# Mutating a nanobody against a bacterial DUF503 protein

The target was a bacterial protein containing a DUF503 domain. Its site consisted of one face of a helix, a neighboring strand and the loop between them.

Target sequence: MTLHLGVCRIILHLPDSGSLKDKRQVSRSLTTRIRNTFNVAVSEVEDHDLWQRLTLGVCCVSTESAHANETVSKVVEFVVDSRRDLELLDYQTEIISGV

Starting nanobody (VHH) sequence: QVQLVESGGGLVQPGGSLRLSCAASGFTSKNKLRYAMGWFRQAPGQGLEAVAAIGITGANTYYADSVKGRFTISRDNSKNTLYLQMNSLRAEDTAVYYCAASRRFRGDDSDEYDYWGQGTLVTVSS

The predicted pose of the binder on its target:
């Protein structure tokens, strides 16, 4: 039995955001929905002072590396597909095994 | 600007198999395809029909009922390429097949797809 961590950084553009308040409202709404939908940890991890940039860190644990990858991949798609006011700029995924 | 080029069409017998490819280019310097992708088809004199769609990461898929169990959509994000494996082909699968891209996964809704290829002809005939 092997432990795997799925880790993902998701970089988003918020073209309709006109303030840090607007960005924080999106961030709180989105992170809450992610936590309620997936068994993952999620936080805004970078670009906290940028009004139109939201960078999320996501992680999960699994006994299978394919499942860990699938989980963080589904979070990426959930984020992009659930709102029209977001654009995906990039995502980066890593599986860490044998911890 | 995103460009999509389909290939792999041709003439095939009923019951045969064919694999379509769609090469994507013209995106950012990070060389990653960050679009949901779909295959649509149009037979002569018919409207556009959704065939299959796949999410940005490949984690979510959609198939039209007429192709479930016979067709498989997949993508290779390291090559920026979308695939459609077509097995157990039938005469009614004869159509021009189009690759399409969208920023969001919308399955069968062609209005949500922003970029389209030129199409590749598949003919299923004895």

Residues are numbered sequentially along each chain, without an antibody numbering scheme. The target's helix presented acidic E70, E77 and D81 alongside S73, K74, V76 and V80. Its loop carried R84, and its strand L88, D90 and Y91. All structures and binding effects described here were computed, and none was measured in a laboratory. Each variant was made from the best design so far, called the parent.

1. The first mutation was T57S, in the binder's CDR2. The threonine lay against target S73, V76, E77 and Y91 and hydrogen-bonded to E77 through both backbone and side chain. The predicted outcome was a large loss of binding. No reliable pose emerged. Serine keeps the hydroxyl but lacks the methyl group, which probably helped fill the space between helix and strand.

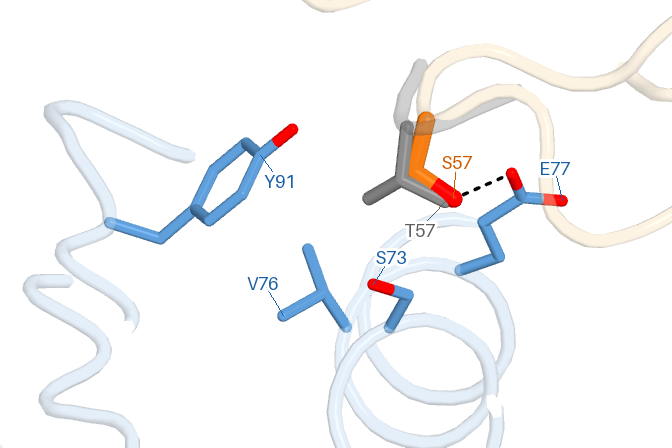
T57S beside target S73, V76, E77 and Y91, with the old side chain gray, the new one orange and target residues blue. Dashes in these pictures mark polar contacts in a single prediction; some don't hold up in repeat predictions, and the text doesn't count them.

2. A59K in CDR2 was paired with F105N in CDR3. The alanine touched target S73 and K74 and made a backbone hydrogen bond to E77, while the phenylalanine's backbone bonded to D81. Carrying both, the binder was expected to attach far less firmly. Its placement was uncertain. Lysine may have been crowded or repelled by target K74, but either mutation could have been responsible.

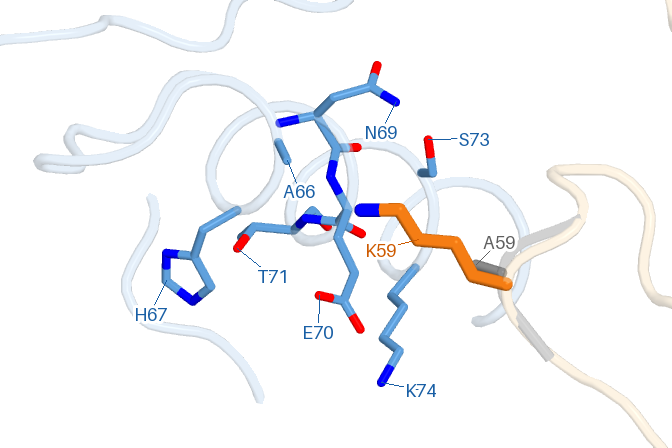
A59K overlaid on the parent's pose, near target E70, S73 and K74.

3. T57R put a long, positive side chain in place of the threonine nestled among target S73, V76, E77 and Y91. The modelled effect was strongly unfavorable. No dependable complex was found. Arginine might complement the charge of E77, but it was probably too large for this space.

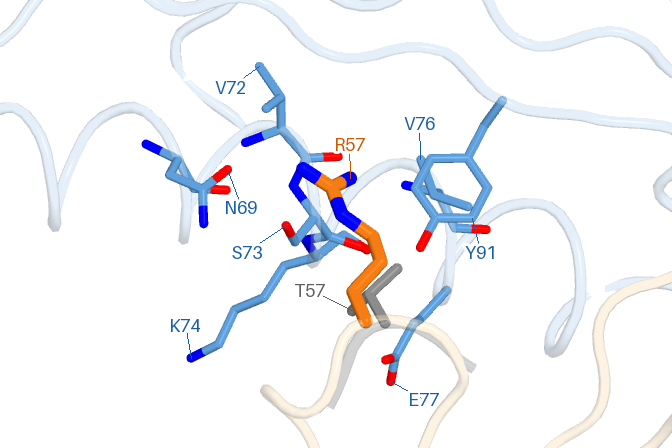
T57R overlaid on the parent's pose, among target S73, V76, E77 and Y91.

4. A59S added a hydroxyl to the alanine beside target S73 and K74, and E112Y replaced a CDR3 glutamate that formed a salt bridge with target R84. Computed binding came out weaker than the parent's. The new contacts could not be assigned. Removing the charge pair was a plausible cost, though inseparable from the effect of serine.

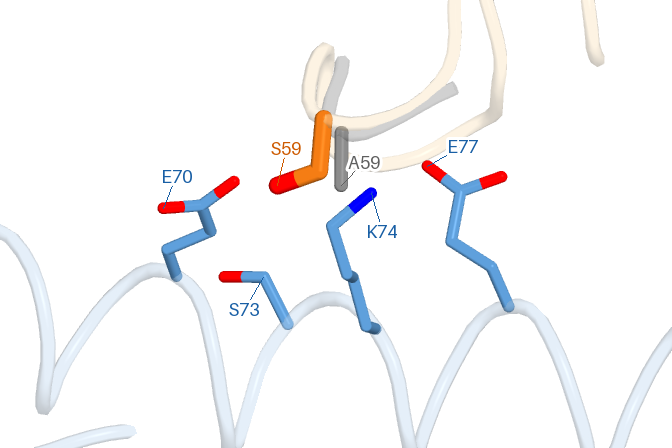
A59S with target E70, S73, K74 and E77.

5. T57I removed the hydroxyl that bonded to target E77, and E112G removed the charge that paired with target R84. The result was a predicted loss of binding, with no settled pose. Isoleucine keeps threonine's branched shape, but neither new side chain could reproduce the old polar interaction, and either loss may have mattered.

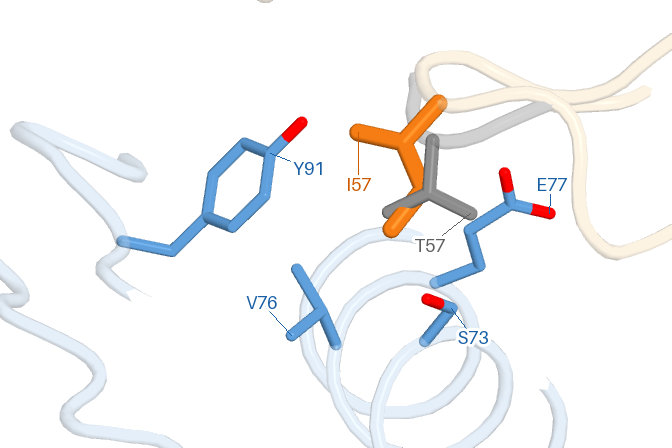
T57I with target S73, V76, E77 and Y91.

6. A59V and N60Y enlarged adjacent CDR2 residues. The alanine had touched target S73 and K74, and both residues had hydrogen-bonded to E77. This variant was predicted to attach more firmly and became the parent. V59 lay along target E70, S73, K74 and E77, and Y60 rested on K74 and E77. Broader packing apparently outweighed the loss of those hydrogen bonds and of backbone bonds from binder G58 and F105, although the credit belonged to the pair.

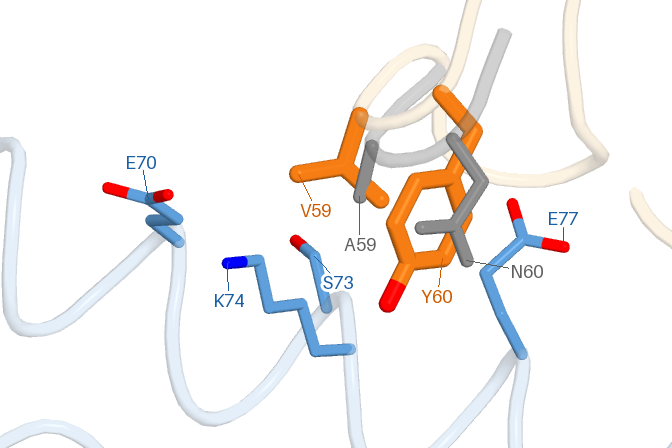
A59V and N60Y with target E70, S73, K74 and E77.

7. Y60F removed only the hydroxyl from the tyrosine resting on target K74 and E77. The computed effect was highly unfavorable, and the binder could not be placed reliably. This suggested that the hydroxyl mattered, perhaps by suiting the charged surroundings, but the parent's contacts did not explain so large a loss.

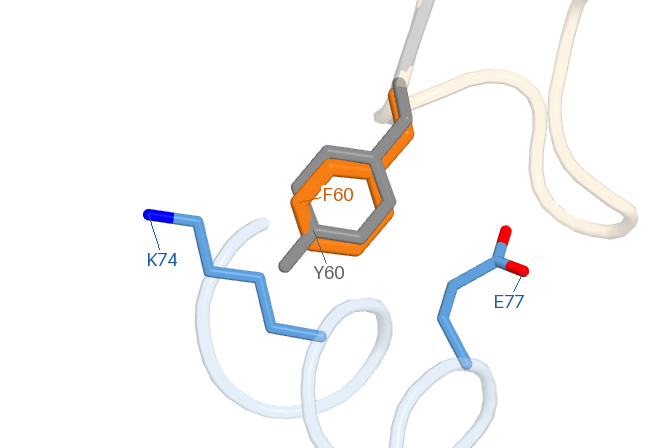
Y60F with target K74 and E77.

8. V59D and R106D introduced two acids. The valine had covered target E70, S73, K74 and E77; the CDR3 arginine, in this parent, formed a salt bridge with target D81 while lying near R84. Predicted binding came out far weaker than the parent's. No clear pose remained, and repulsion from the acidic helix was a reasonable explanation at either position.

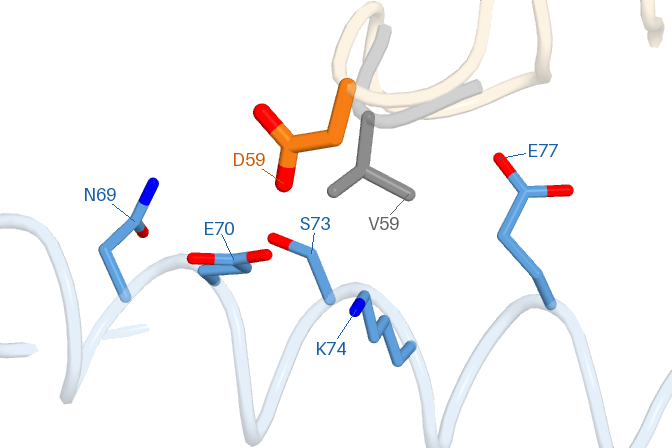
V59D overlaid on the parent's pose, near target E70, S73, K74 and E77.

9. T57S was made in the current parent, where the threonine still touched target S73, V76, E77 and Y91. The outcome was again a large predicted loss, without a trustworthy pose. The changes at binder positions 59 and 60 had apparently not made the methyl group dispensable.

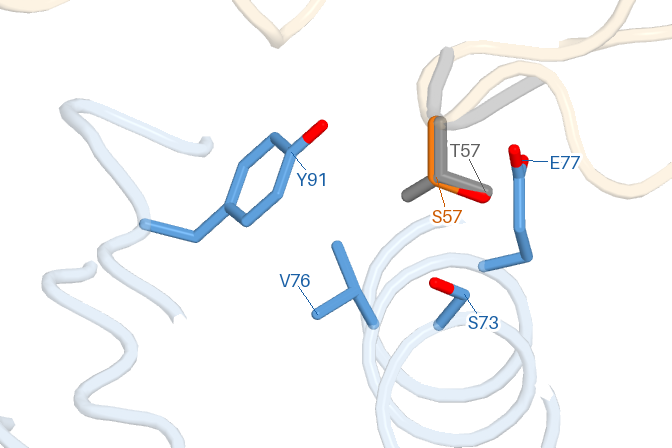
T57S overlaid on the parent's pose, among target S73, V76, E77 and Y91.

10. R34Y changed a CDR1 arginine that had originally paired with target D90 but now leaned on L88. Y60N restored asparagine in place of the ring on target K74 and E77. The binder was expected to attach about as firmly as before, and the parent was kept. Y34 spread over target L88 through Y91 and hydrogen-bonded to D90. N60 again bonded to target E77, and the backbone bonds from binder G58 and F105 returned. These gains may have balanced the loss of the ring at position 60.

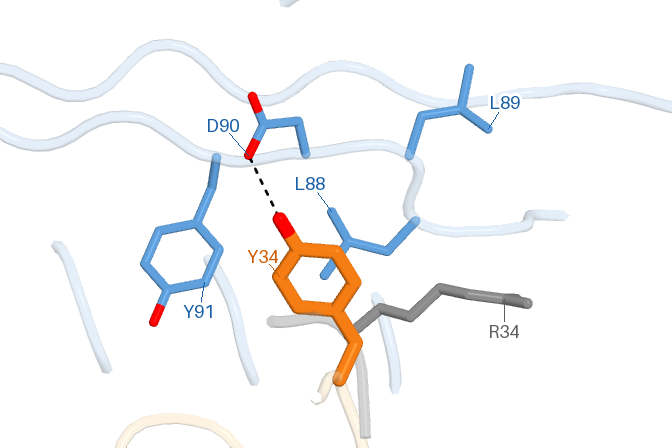
R34Y with target L88, L89, D90 and Y91.

11. Y60I replaced the ring on target K74 and E77. R104K changed a CDR3 arginine that lay against target R84, despite their like charges, and hydrogen-bonded to the backbone of R83 and R84. The prediction was sharply unfavorable, with the pose unresolved. Isoleucine lacks tyrosine's flat face and polar tip, and lysine offers fewer hydrogen-bond donors than arginine, so both could have contributed.

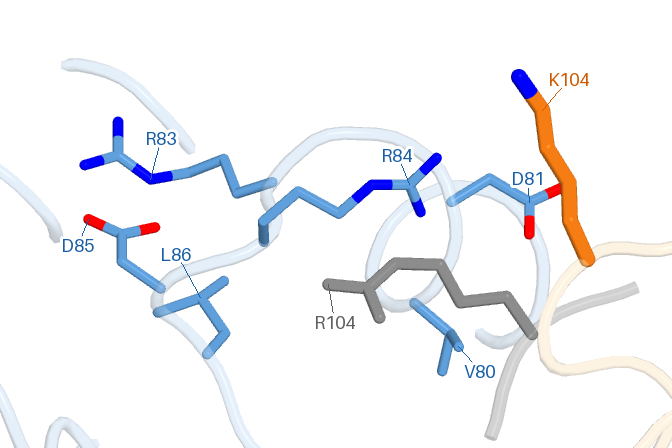
R104K with target V80, D81, R83 and R84.

12. R34H and G58H placed histidines where arginine had leaned on target L88 and glycine had only grazed target E77. Modelled binding came out much weaker than the parent's. No convincing complex formed. The CDR2 turn may have needed glycine's small size or flexibility, but G58H was never tested alone.

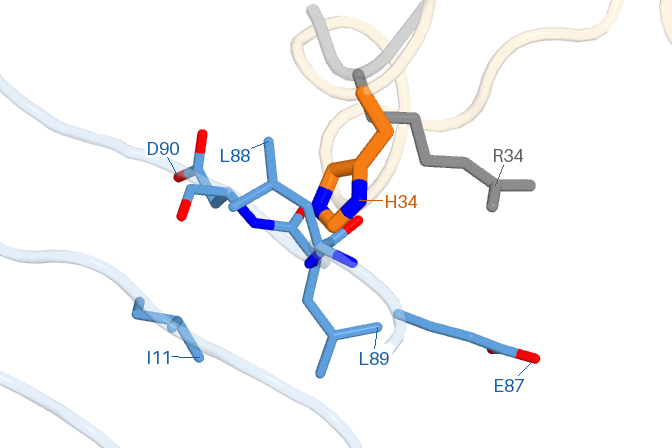
R34H overlaid on the parent's pose, near target E87, L88, L89 and D90.

13. Y60R replaced the tyrosine on target K74 and E77, while R106E reversed the charge that paired with target D81. The computed outcome was a loss of binding. R60 took over the salt bridge to D81, and E106 made no lasting contact. The relocated bridge apparently did not compensate for the lost ring packing, the added negative charge, or both.

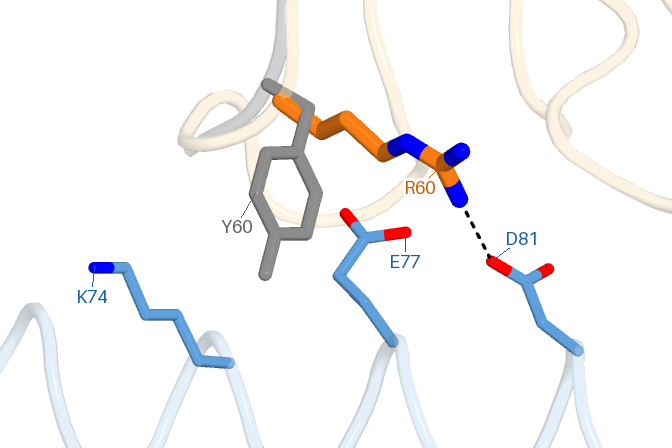
Y60R with target K74, E77 and D81.

14. V59W greatly enlarged the residue lying along target E70, S73, K74 and E77. Carrying it, the binder was predicted to attach less firmly. Tryptophan still reached E70 and K74 but lost S73 and E77, suggesting that it was too bulky to settle against the helix as valine had.

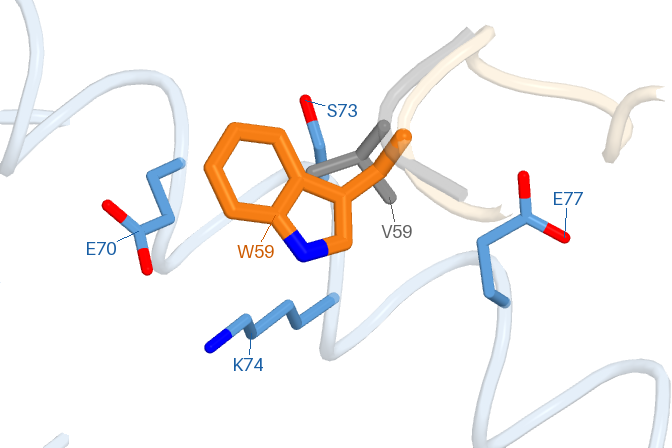
V59W with target E70, S73, K74 and E77.

15. Y60W enlarged the ring on target K74 and E77, and R106Q neutralized the partner of target D81. The modelled effect was very unfavorable, leaving no definite pose. Tryptophan, like phenylalanine, lacks tyrosine's hydroxyl, although its bulk or the missing salt bridge could also have been responsible.

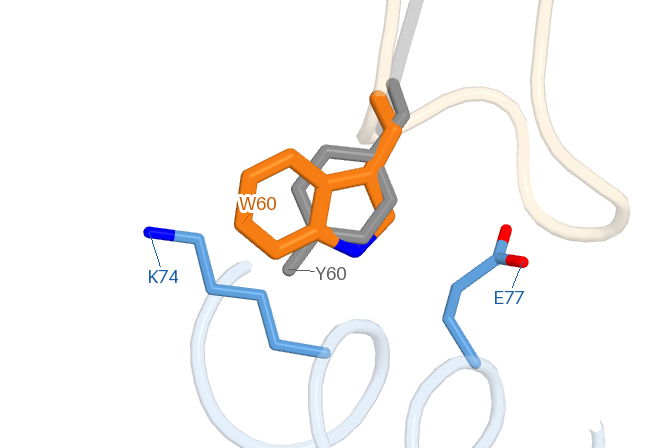
Y60W with target K74 and E77.

16. K30G removed a CDR1 side chain with no persistent target contact. I56V shortened a CDR2 residue that touched target V80 and L88 and made a backbone hydrogen bond to E77. Predicted binding came out stronger, and this variant became the parent. V56 kept the E77 bond and the L88 contact but lost V80. Elsewhere, binder K32 and R34 gained packing against target D90 and Y91, respectively, and binder F105 regained its backbone bond to D81. Either mutation may have let the loops settle differently.

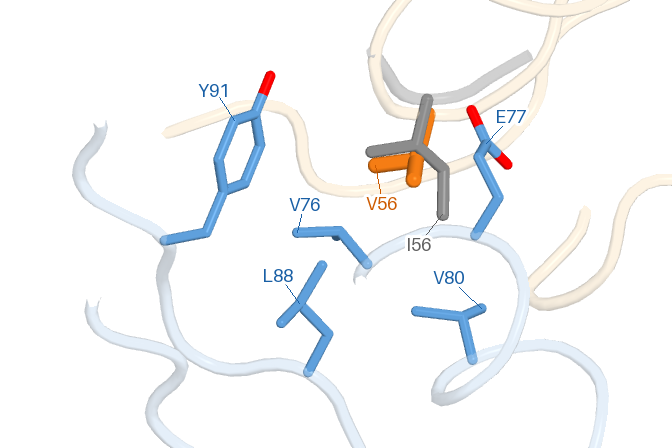
I56V with target V76, E77, V80, L88 and Y91.

17. R106S replaced an arginine that, in the new parent, no longer contacted the target consistently. The outcome was a predicted gain in binding, and the mutation was carried forward. Serine made no regular contact either, but binder R104 now reached target V80, while the bond from binder F105 to D81 disappeared. The benefit was probably indirect, through a rearrangement of CDR3.

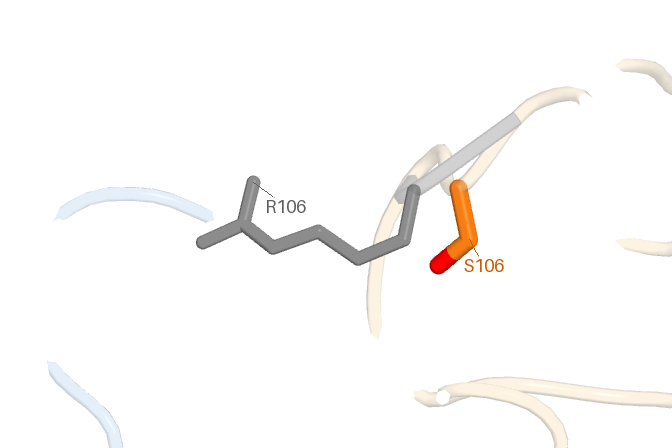
R106S, with no target residue near enough to be drawn.

18. S110P changed a CDR3 serine that had no stable contact with the target. With proline there, the binder was expected to attach less firmly. P110 also stayed out of contact, but binder K32 lost its packing against target D90, as did binder R104 against V80. Proline restricts the backbone and may have shifted the loop enough to disturb both.

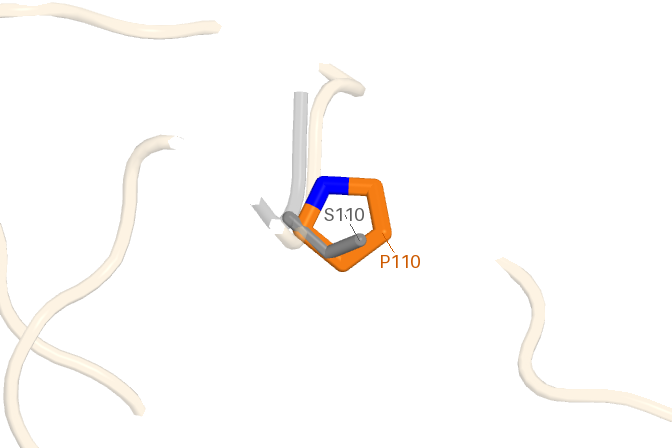
S110P, with no target residue near enough to be drawn.

The best design overall was variant 17, which carried K30G, I56V, A59V, N60Y and R106S. Its predicted binding was far better than that of the starting design, and its interface was modelled with confidence.

Final sequence: QVQLVESGGGLVQPGGSLRLSCAASGFTSGNKLRYAMGWFRQAPGQGLEAVAAIGVTGVYTYYADSVKGRFTISRDNSKNTLYLQMNSLRAEDTAVYYCAASRRFSGDDSDEYDYWGQGTLVTVSS

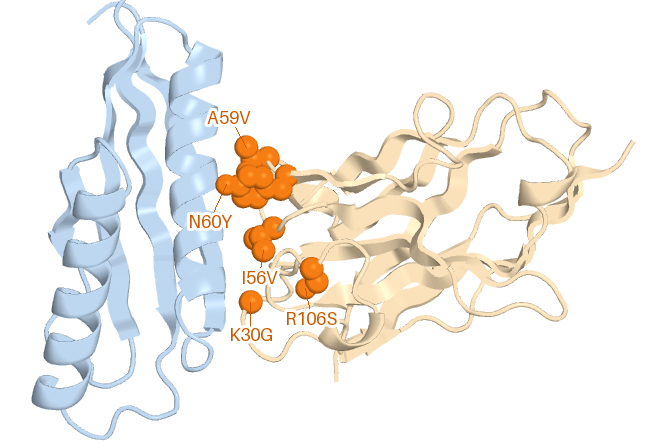
The whole final complex, with the target pale blue, the binder pale orange and side chains that differ from the start as orange spheres.

Against this target, the predictions favored a closely fitted CDR2 on the helix. Threonine at binder position 57 supplied both a methyl group for packing and a hydroxyl for target E77, which also bonded to the backbone of binder V56 and T57. A compact hydrophobic valine at 59 worked well together with tyrosine at 60, while asparagine at 60 was comparable when accompanied by R34Y. Around this core, positive side chains met the target's acids: binder K32 and R34 paired with D90, and binder R104 with D81. The binder's framework residue N77 added a hydrogen bond to target Y91. Once arginine at 106 had lost its contacts, serine was preferred there.

The predictions disfavored serine or arginine at 57, tryptophan at 59, phenylalanine at 60 and proline at 110. They also argued against charged residues at 59 and acids at 106, although that evidence came only from paired mutations.